A tyrosine on a β-strand lies in the middle of this binding site, with a sheet surface to one side and a hydrophobic pocket between helices to the other. It belongs to the lasso peptide biosynthesis PqqD family chaperone of Clostridium butyricum.

The target sequence: MNNKKTKINLTLDCEVIRNLEIDDTNIDGETVMMDIENGEYYALNEVGTRVWELTKEKITINNIISILLNEYDVNADQCRESILNFIERLYYDDLIKIA

The starting design, a 94-residue minibinder: SEARKKRIKEIIKEIAKILKKLRKVSGEEEEEEKEKKKEEGFVGIAKFTAEDFQELYNVSRRKEGDEKKLSEEERELYRRFQEKFILFKEALNQ

Computed backbone of the complex, before any changes:
Amino acid sequence: MNNKKTKINLTLDCEVIRNLEIDDTNIDGETVMMDIENGEYYALNEVGTRVWELTKEKITINNIISILLNEYDVNADQCRESILNFIERLYYDDLIKIA
Amino acid sequence: SEARKKRIKEIIKEIAKILKKLRKVSGEEEEEEKEKKKEEGFVGIAKFTAEDFQELYNVSRRKEGDEKKLSEEERELYRRFQEKFILFKEALNQ
Repeated sequence: MNNKKTKINLTLDCEVIRNLEIDDTNIDGETVMMDIENGEYYALNEVGTRVWELTKEKITINNIISILLNEYDVNADQCRESILNFIERLYYDDLIKIA
Repeated sequence: SEARKKRIKEIIKEIAKILKKLRKVSGEEEEEEKEKKKEEGFVGIAKFTAEDFQELYNVSRRKEGDEKKLSEEERELYRRFQEKFILFKEALNQ
């Protein structure tokens, strides 16, 4: 359990950018992320990989959701909930920064 | 050190490739994908540590010893994973 992070309340207007210090690679369309210093490794599915690509540069959560709704056949409420939870998890694992 | 980090990165890449191939050849990929999709939802992320790789190594050793039902390809993939895991542990101890 990581106690170092400030509790965060994400809104659709929040701007995010992935932590560029994290090493990553793509294996057959899925991203593997490596936090060597902490000995933590991650694997993303296809949609998670797309979000990781979109956050290479600063972007709002609302814009991420809009892009995904255009690219995937998914319910808008489901997408919003999933993305907010995903971004929150990435923040607490130091994989994404809130700008 | 940067050399240690670079070595660990290469080993993890190889392990990930091996594990992805192993999922495909196990014969349970279709059923596993359905259960994974049900649990992960739209956006999926899984976290691993050295302890998770150690447990997989231990499981792979038990399968090698007890059941001879593995295909030749599955046996080779487990052997390759075991070799890479040993290198991973060595790199962690540098």

All structures and binding outcomes here were computed, and none was measured in an experiment.

The binder laid its first helix across the target's sheet, paired a short strand with target Y41 and A43, and reached a loop into the pocket. Each mutant carried several binder substitutions and was compared with the working design, the best up to that point. Substitutions were kept only if the mutant came out ahead.

The first mutant was K5->W/F42->W/G44->N/I45->E. Binder K5 had formed a salt bridge with target E37, F42 had occupied the pocket, G44 had hydrogen-bonded to target N45, and I45 had rested on target Y42, L44, F86 and R89. Predicted affinity fell sharply. W42 still fitted the pocket, but W5 lost the salt bridge, and E45 left target Y42 and L44 while pairing with R89. Putting a charge on that hydrophobic patch may have been costly, as may losing the flexible glycine.

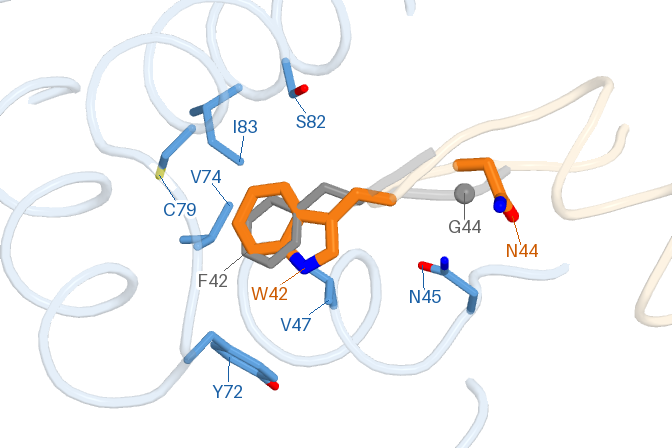
F42->W and G44->N near target N45, V47 and Y72, with old side chains gray, new ones orange and target residues blue. Throughout, dashed lines are the polar contacts of just the one model drawn; a bond that most other predictions lack is treated as absent in the text.

Next came I12->W/K17->S/G44->F. Binder I12 had touched target M34 and Y41, K17 had lain against target I27, and G44 had bonded to target N45. This mutant underperformed badly in silico. W12 added target V32, F44 kept the backbone bonds, and S17 nearly let go. The contacts hardly explain so large a drop, though two bulky rings may have strained the fit.

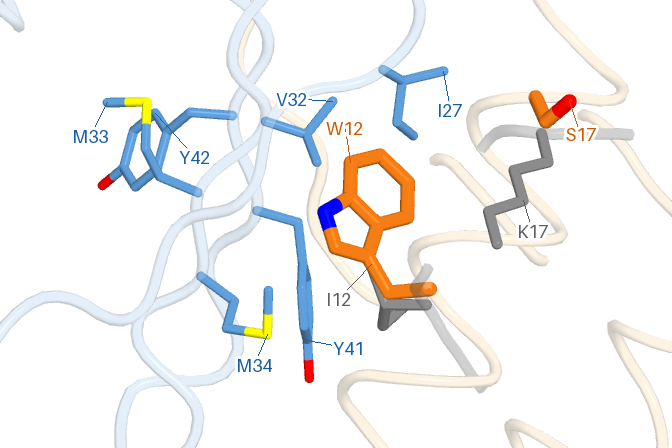
I12->W and K17->S beside target I27, V32, M34 and Y41.

I8->T/I12->V/K20->E/F42->E changed two isoleucines covering target I36, M34 and Y41, a lysine bonded to target I27, D28 and E30, and the pocket phenylalanine. Predicted affinity fell. The smaller T8 and V12 kept their partners, but E20 faced the like charge of target E30, and E42 retained only a backbone bond. The emptied pocket was a likely cause, since a carboxylate is a poor substitute for a ring among nonpolar side chains.

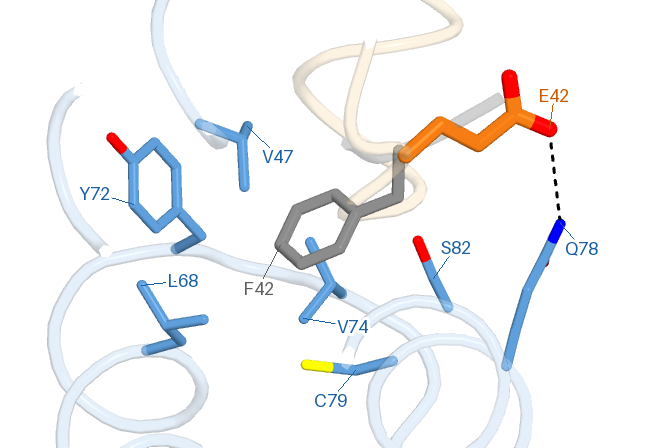
F42->E with target V47, L68, Y72, V74 and C79.

In I12->D/E40->L/F48->W/F88->R, three of the original residues had converged on target Y41, while binder E40 had only grazed target N45. The result was a steep fall in predicted affinity. W48 preserved its contacts, but D12 and R88 both lost the tyrosine. Replacing its hydrophobic neighbors with charges probably weakened this part of the interface.

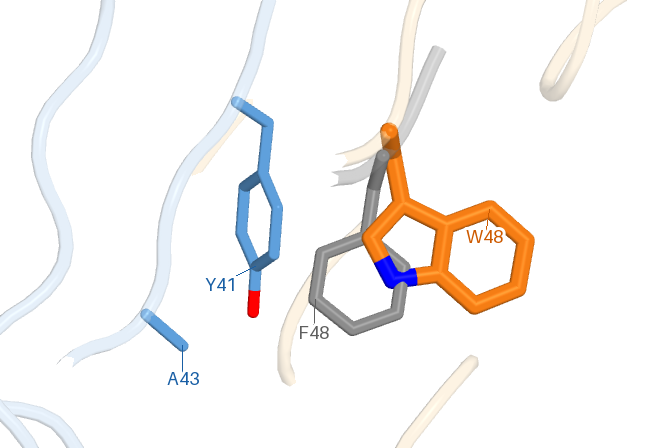
F48->W next to target Y41 and A43.

K5->I/K13->A/E40->K/I45->M followed. Binder K5 had touched target I36 and E37, K13 had met target T25, E40 had skimmed target N45, and I45 had covered the patch around target F86. In silico, the mutant underperformed by a wide margin. M45 added target L90, but I5 moved to target D23, A13 moved to target I27, and binder K20 lost its hydrogen bonds. That pattern suggests the first helix had shifted.

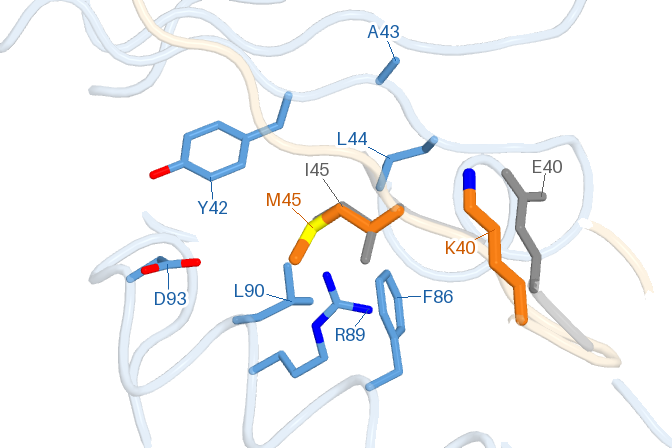
I45->M and E40->K with target Y42, L44, F86, R89 and L90.

K20->N/I45->M/K47->L replaced the lysine holding target I27, D28 and E30, the same isoleucine, and a lysine paired with target E40. Predicted affinity was essentially unchanged. Both salt bridges disappeared, while M45 reached target L90 and L95 and made a backbone bond to target R89. Either those charge pairs contributed little, as is common on exposed surfaces, or the methionine compensated.

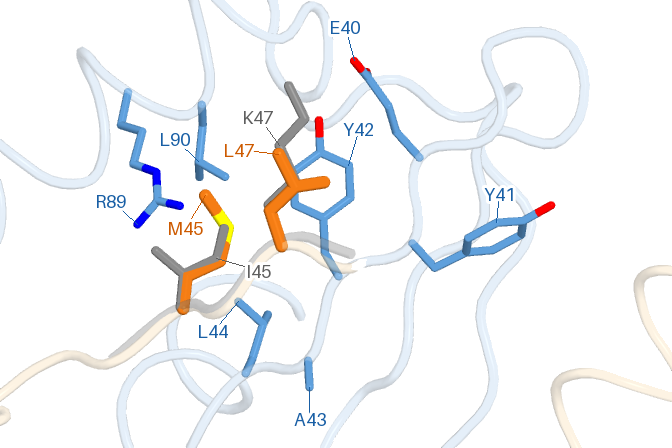
I45->M and K47->L near target E40, Y42, L44 and R89.

Before I8->F/K17->Y/F42->L/K47->Y, the four positions had contacted, respectively, the target's I36, its I27, its pocket, and its E40 and Y42. The mutant heavily underperformed the working design in silico. All three new rings kept their predecessors' partners, but within the pocket L42 reached only target V47 and C79, and binder V43 slipped off V47. Leucine may have been too small to fill the space, hydrophobic though it is.

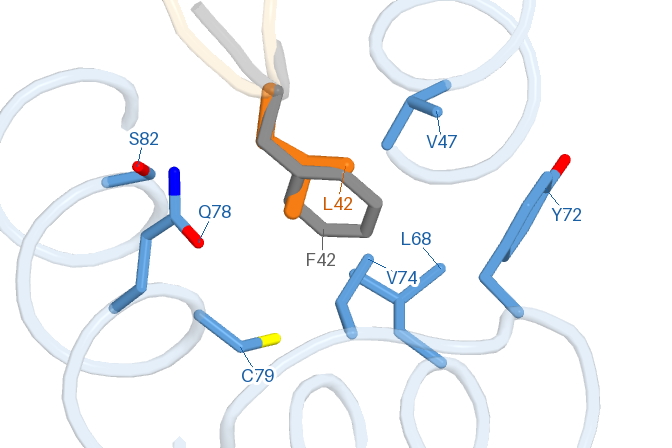
F42->L among target V47, Y72, V74 and C79.

G27->S/K37->E/K38->L/G41->S altered three positions with no lasting target contact, plus a glycine that brushed target N45. Predicted affinity rose, and the mutant became the working design with all four substitutions. Binder L38 settled against target A43, L44 and N45, the backbones of L38 and S41 bonded to N45, and binder E37 paired with target R89. S27 stayed clear. Drawing the second helix into the interface probably helped, although no single substitution can take the credit.

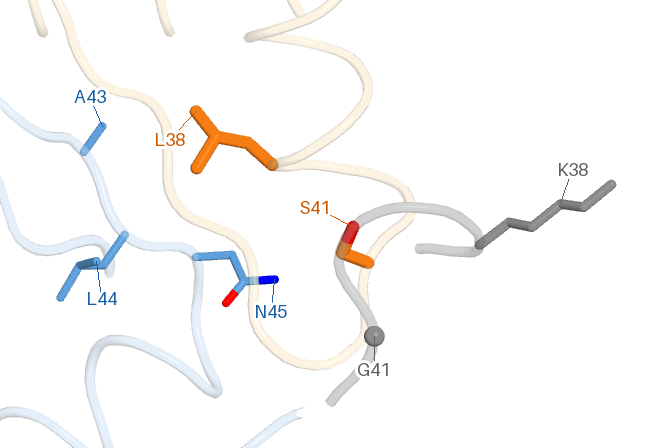
K38->L and G41->S by target A43, L44 and N45, with the old binder laid onto the new pose.

On this new background came I8->A/I12->L/R23->M/F48->M. The isoleucines had covered target M34, I36 and Y41, R23 had paired with target E30, and F48 had bonded to the backbone of target Y41. Predicted affinity dropped a long way. L12 and M48 kept their contacts, but A8 scarcely reached target I36, M23 touched nothing steadily, and binder E37 lost its salt bridge. A looser grip by the first helix is one plausible reading.

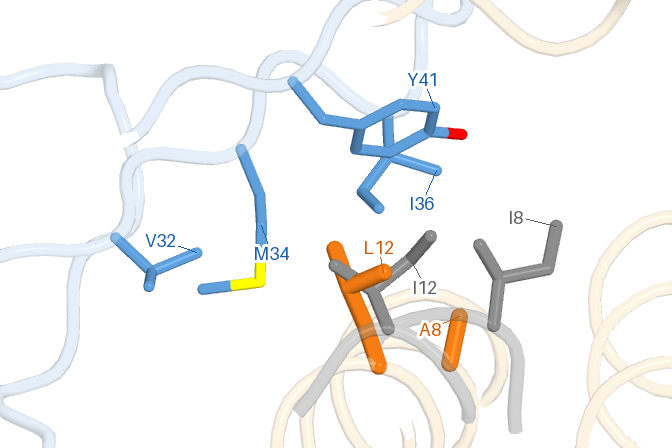
I12->L and I8->A facing target V32, M34, I36 and Y41.

K20->P/R23->T/F42->M/V43->D exchanged two basic residues near target D28 and E30, and two loop residues that shared target V47. It fell far short of the working design in silico. P20, T23 and M42 had no stable partners, D43 only brushed target R89, and binder L38 came away from target A43 and L44. Proline may have distorted the helix, and aspartate likely suited the pocket's nonpolar rim poorly.

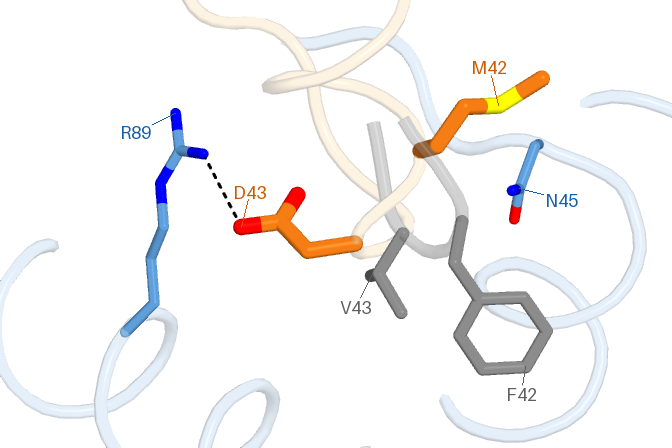
F42->M and V43->D with target N45 and R89, the old binder superimposed on the new pose.

With I8->F/E37->W/I45->L, the contacts at stake were binder I8 on target I36 and Y41, binder E37 on target R89, and I45 on the patch around target F86. The mutant underperformed in silico. F8 and L45 held the same partners, but W37 found none, and binder K5 lost its salt bridge to target E37. Lost charge pairs or altered side-chain shapes could have been responsible.

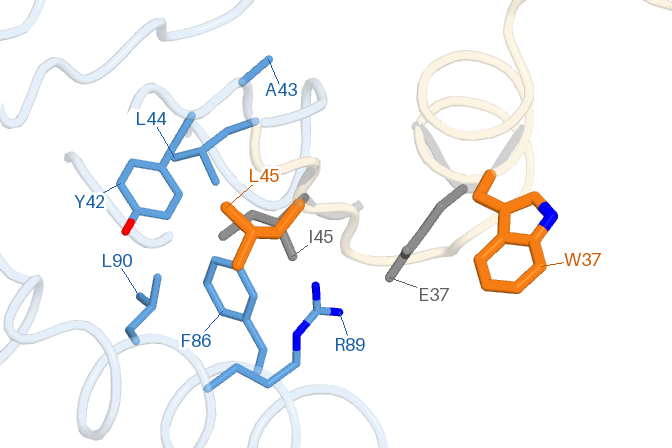
I45->L and E37->W near target Y42, L44, F86 and R89.

K13->I/A46->V/F48->Y involved a lysine lying on target T25 and two strand residues that made only backbone bonds, to target A43 and Y41. This mutant outperformed the working design in silico and replaced it. I13 now spanned target T25 and M34, V46 added side-chain contact with target A43, and Y48 preserved the strand pairing. The backbone of binder I45 also bonded to target R89. Extra nonpolar contact and valine's preference for strands may both have contributed.

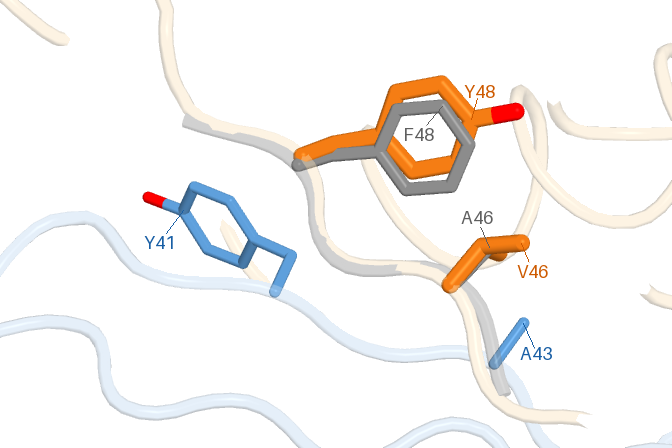
A46->V and F48->Y alongside target Y41 and A43.

Then came K20->E/R23->Y/F42->A/K47->E. Binder K20 had bonded to the backbone of target I27 and D28, R23 had paired with target E30, F42 had filled the pocket, and K47 had bridged target E40 and D93. Predicted affinity plunged. Both new glutamates sat near acidic target residues, although E47 also paired with target R89. A42 hardly reached the pocket, and binder L38 lost much of its hold. The missing ring probably mattered, perhaps compounded by repulsion.

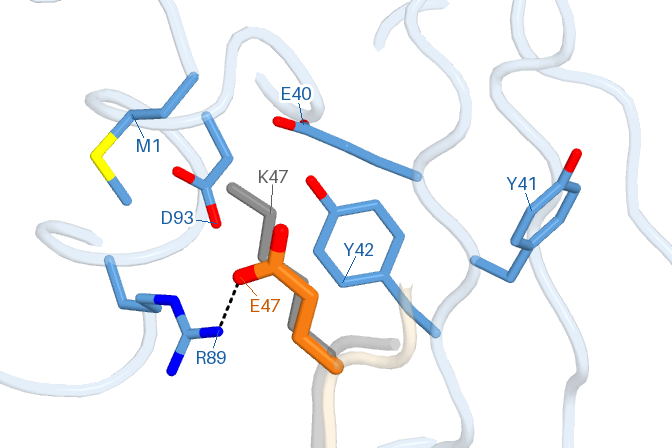
K47->E amid target E40, Y42, R89 and D93.

In E31->R/F42->W/V43->A/V46->A, binder E31 had been free of the target, F42 had sat in the pocket, V43 had touched target V47, S82 and F86, and V46 had leaned on target A43. The mutant roughly matched the working design in silico. W42 added target L68, S82 and I83, while A46 kept only its backbone bond. A fuller pocket may have offset the two trimmed valines.

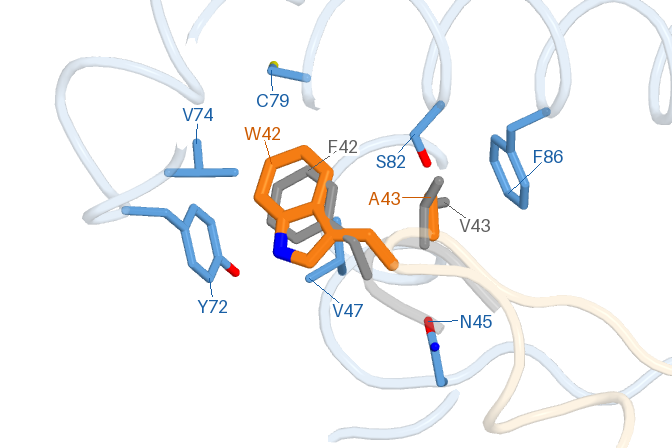
F42->W and V43->A with target V47, Y72, C79, S82 and F86.

K9->R/K20->E/R23->L/I45->M took a lysine off target M34, removed the basic pair beside target I27, D28 and E30, and replaced the isoleucine on target Y42, L44 and F86. Predicted affinity held level. R9 gained a salt bridge to target D23 and M45 reached target L90, whereas E20 approached like charges and L23 lost contact. Positive charges at binder positions 20 and 23 thus appeared dispensable, at least alongside these gains.

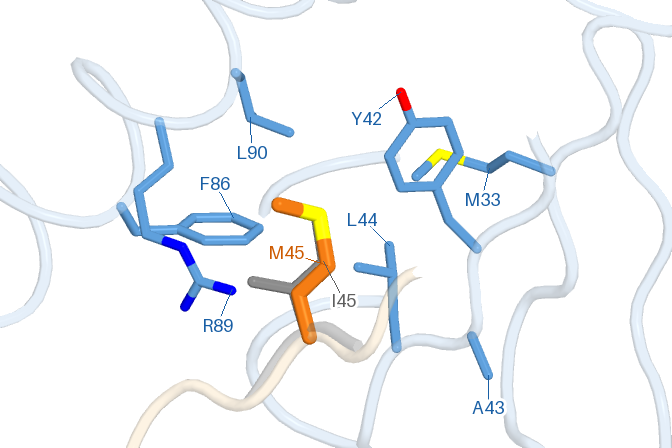
I45->M against target Y42, L44, F86, R89 and L90.

For K17->V/F42->H/G44->V/A50->Q, the previous partners were the target's I27, its pocket, its N45 and, faintly, its G39. A fall in predicted affinity followed. V17 and Q50 changed little, but of the pocket lining H42 touched only target V74, and binder L38 lost target A43 and L44. Histidine was probably too small and polar, and valine may have crowded the loop despite keeping its backbone bonds.

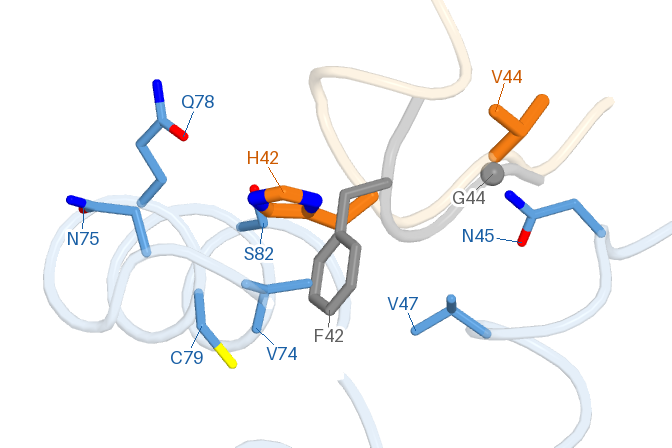
F42->H and G44->V near target N45, V47, V74 and C79.

S41->A/F42->W/F53->L/L70->A changed a serine bonded to target N45, the pocket residue, a ring on target Y41 and a leucine outside the interface. In silico, it performed about as well as the working design. A41 kept the bond, which needed only its backbone. W42 again met more of the pocket, possibly balancing the loss of contact at L53.

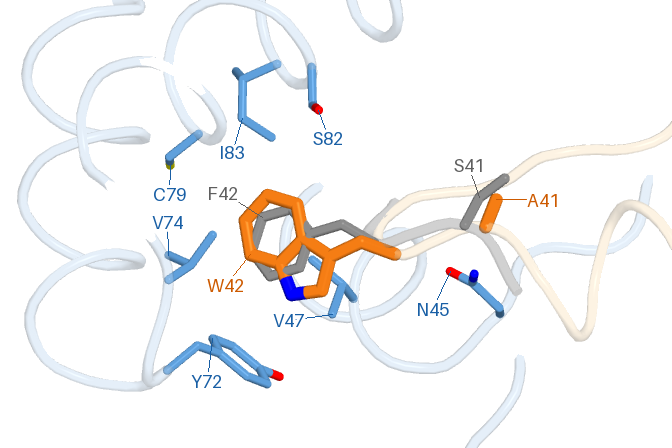
F42->W and S41->A with target N45, V47, Y72 and I83.

A16->M/F42->W/R80->Q combined the same pocket substitution with changes to an alanine just within reach of target I27 and V32 and an arginine with no steady partner. Predicted affinity stayed about the same. M16 contacted target V32 and Y41, and W42 extended to target L68, S82 and I83, while binder V46 lost its side-chain contact with target A43. The contacts do not explain why the added surface brought no gain.

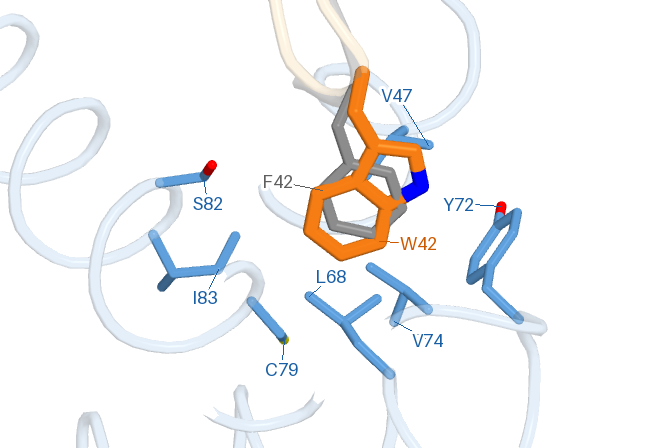
F42->W surrounded by target V47, L68, Y72, V74, C79 and I83.

The best design overall was therefore the one combining G27->S/K37->E/K38->L/G41->S with K13->I/A46->V/F48->Y. It outperformed the starting binder in silico, and its interface was modelled with confidence.

Its sequence: SEARKKRIKEIIIEIAKILKKLRKVSSEEEEEEKEKELEESFVGIVKYTAEDFQELYNVSRRKEGDEKKLSEEERELYRRFQEKFILFKEALNQ

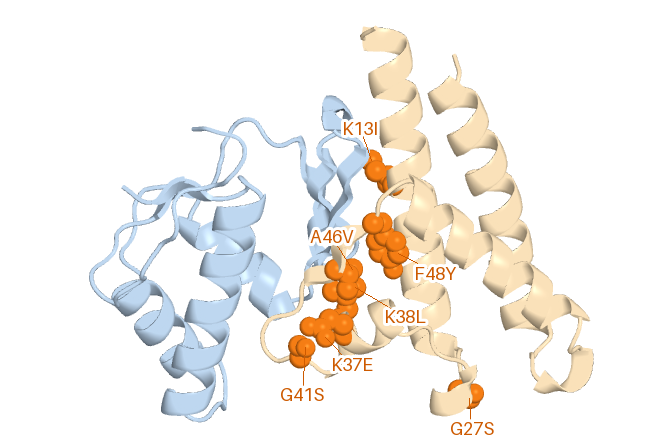
The final complex, with the target pale blue, the binder pale orange and side chains that differ from the start as orange spheres.

Because substitutions always came in groups, the preferences at each position remain inferences. The predictions most consistently favored a large aromatic at binder position 42, in the pocket formed by target V47, Y72, V74 and C79. Phenylalanine served and tryptophan was tolerated, while alanine, leucine, methionine, histidine and glutamate appeared only in mutants that underperformed. Beside it, they favored a small nonpolar residue at 43, glycine at 44, and isoleucine or possibly methionine at 45. Backbone bonds to target Y41, A43 and N45 held the middle of the interface, accompanied in the best design by binder L38 and V46, an aromatic at 48, and K47 between target E40 and D93.

On the first helix, the predictions favored isoleucines at binder positions 8, 12 and 13, covering target M34, I36 and Y41, and were more forgiving about the outlying salt bridges. The things to avoid were an underfilled pocket, added bulk at binder position 44, proline within the first helix, and charged side chains on the hydrophobic surfaces around target Y41, V47 and F86.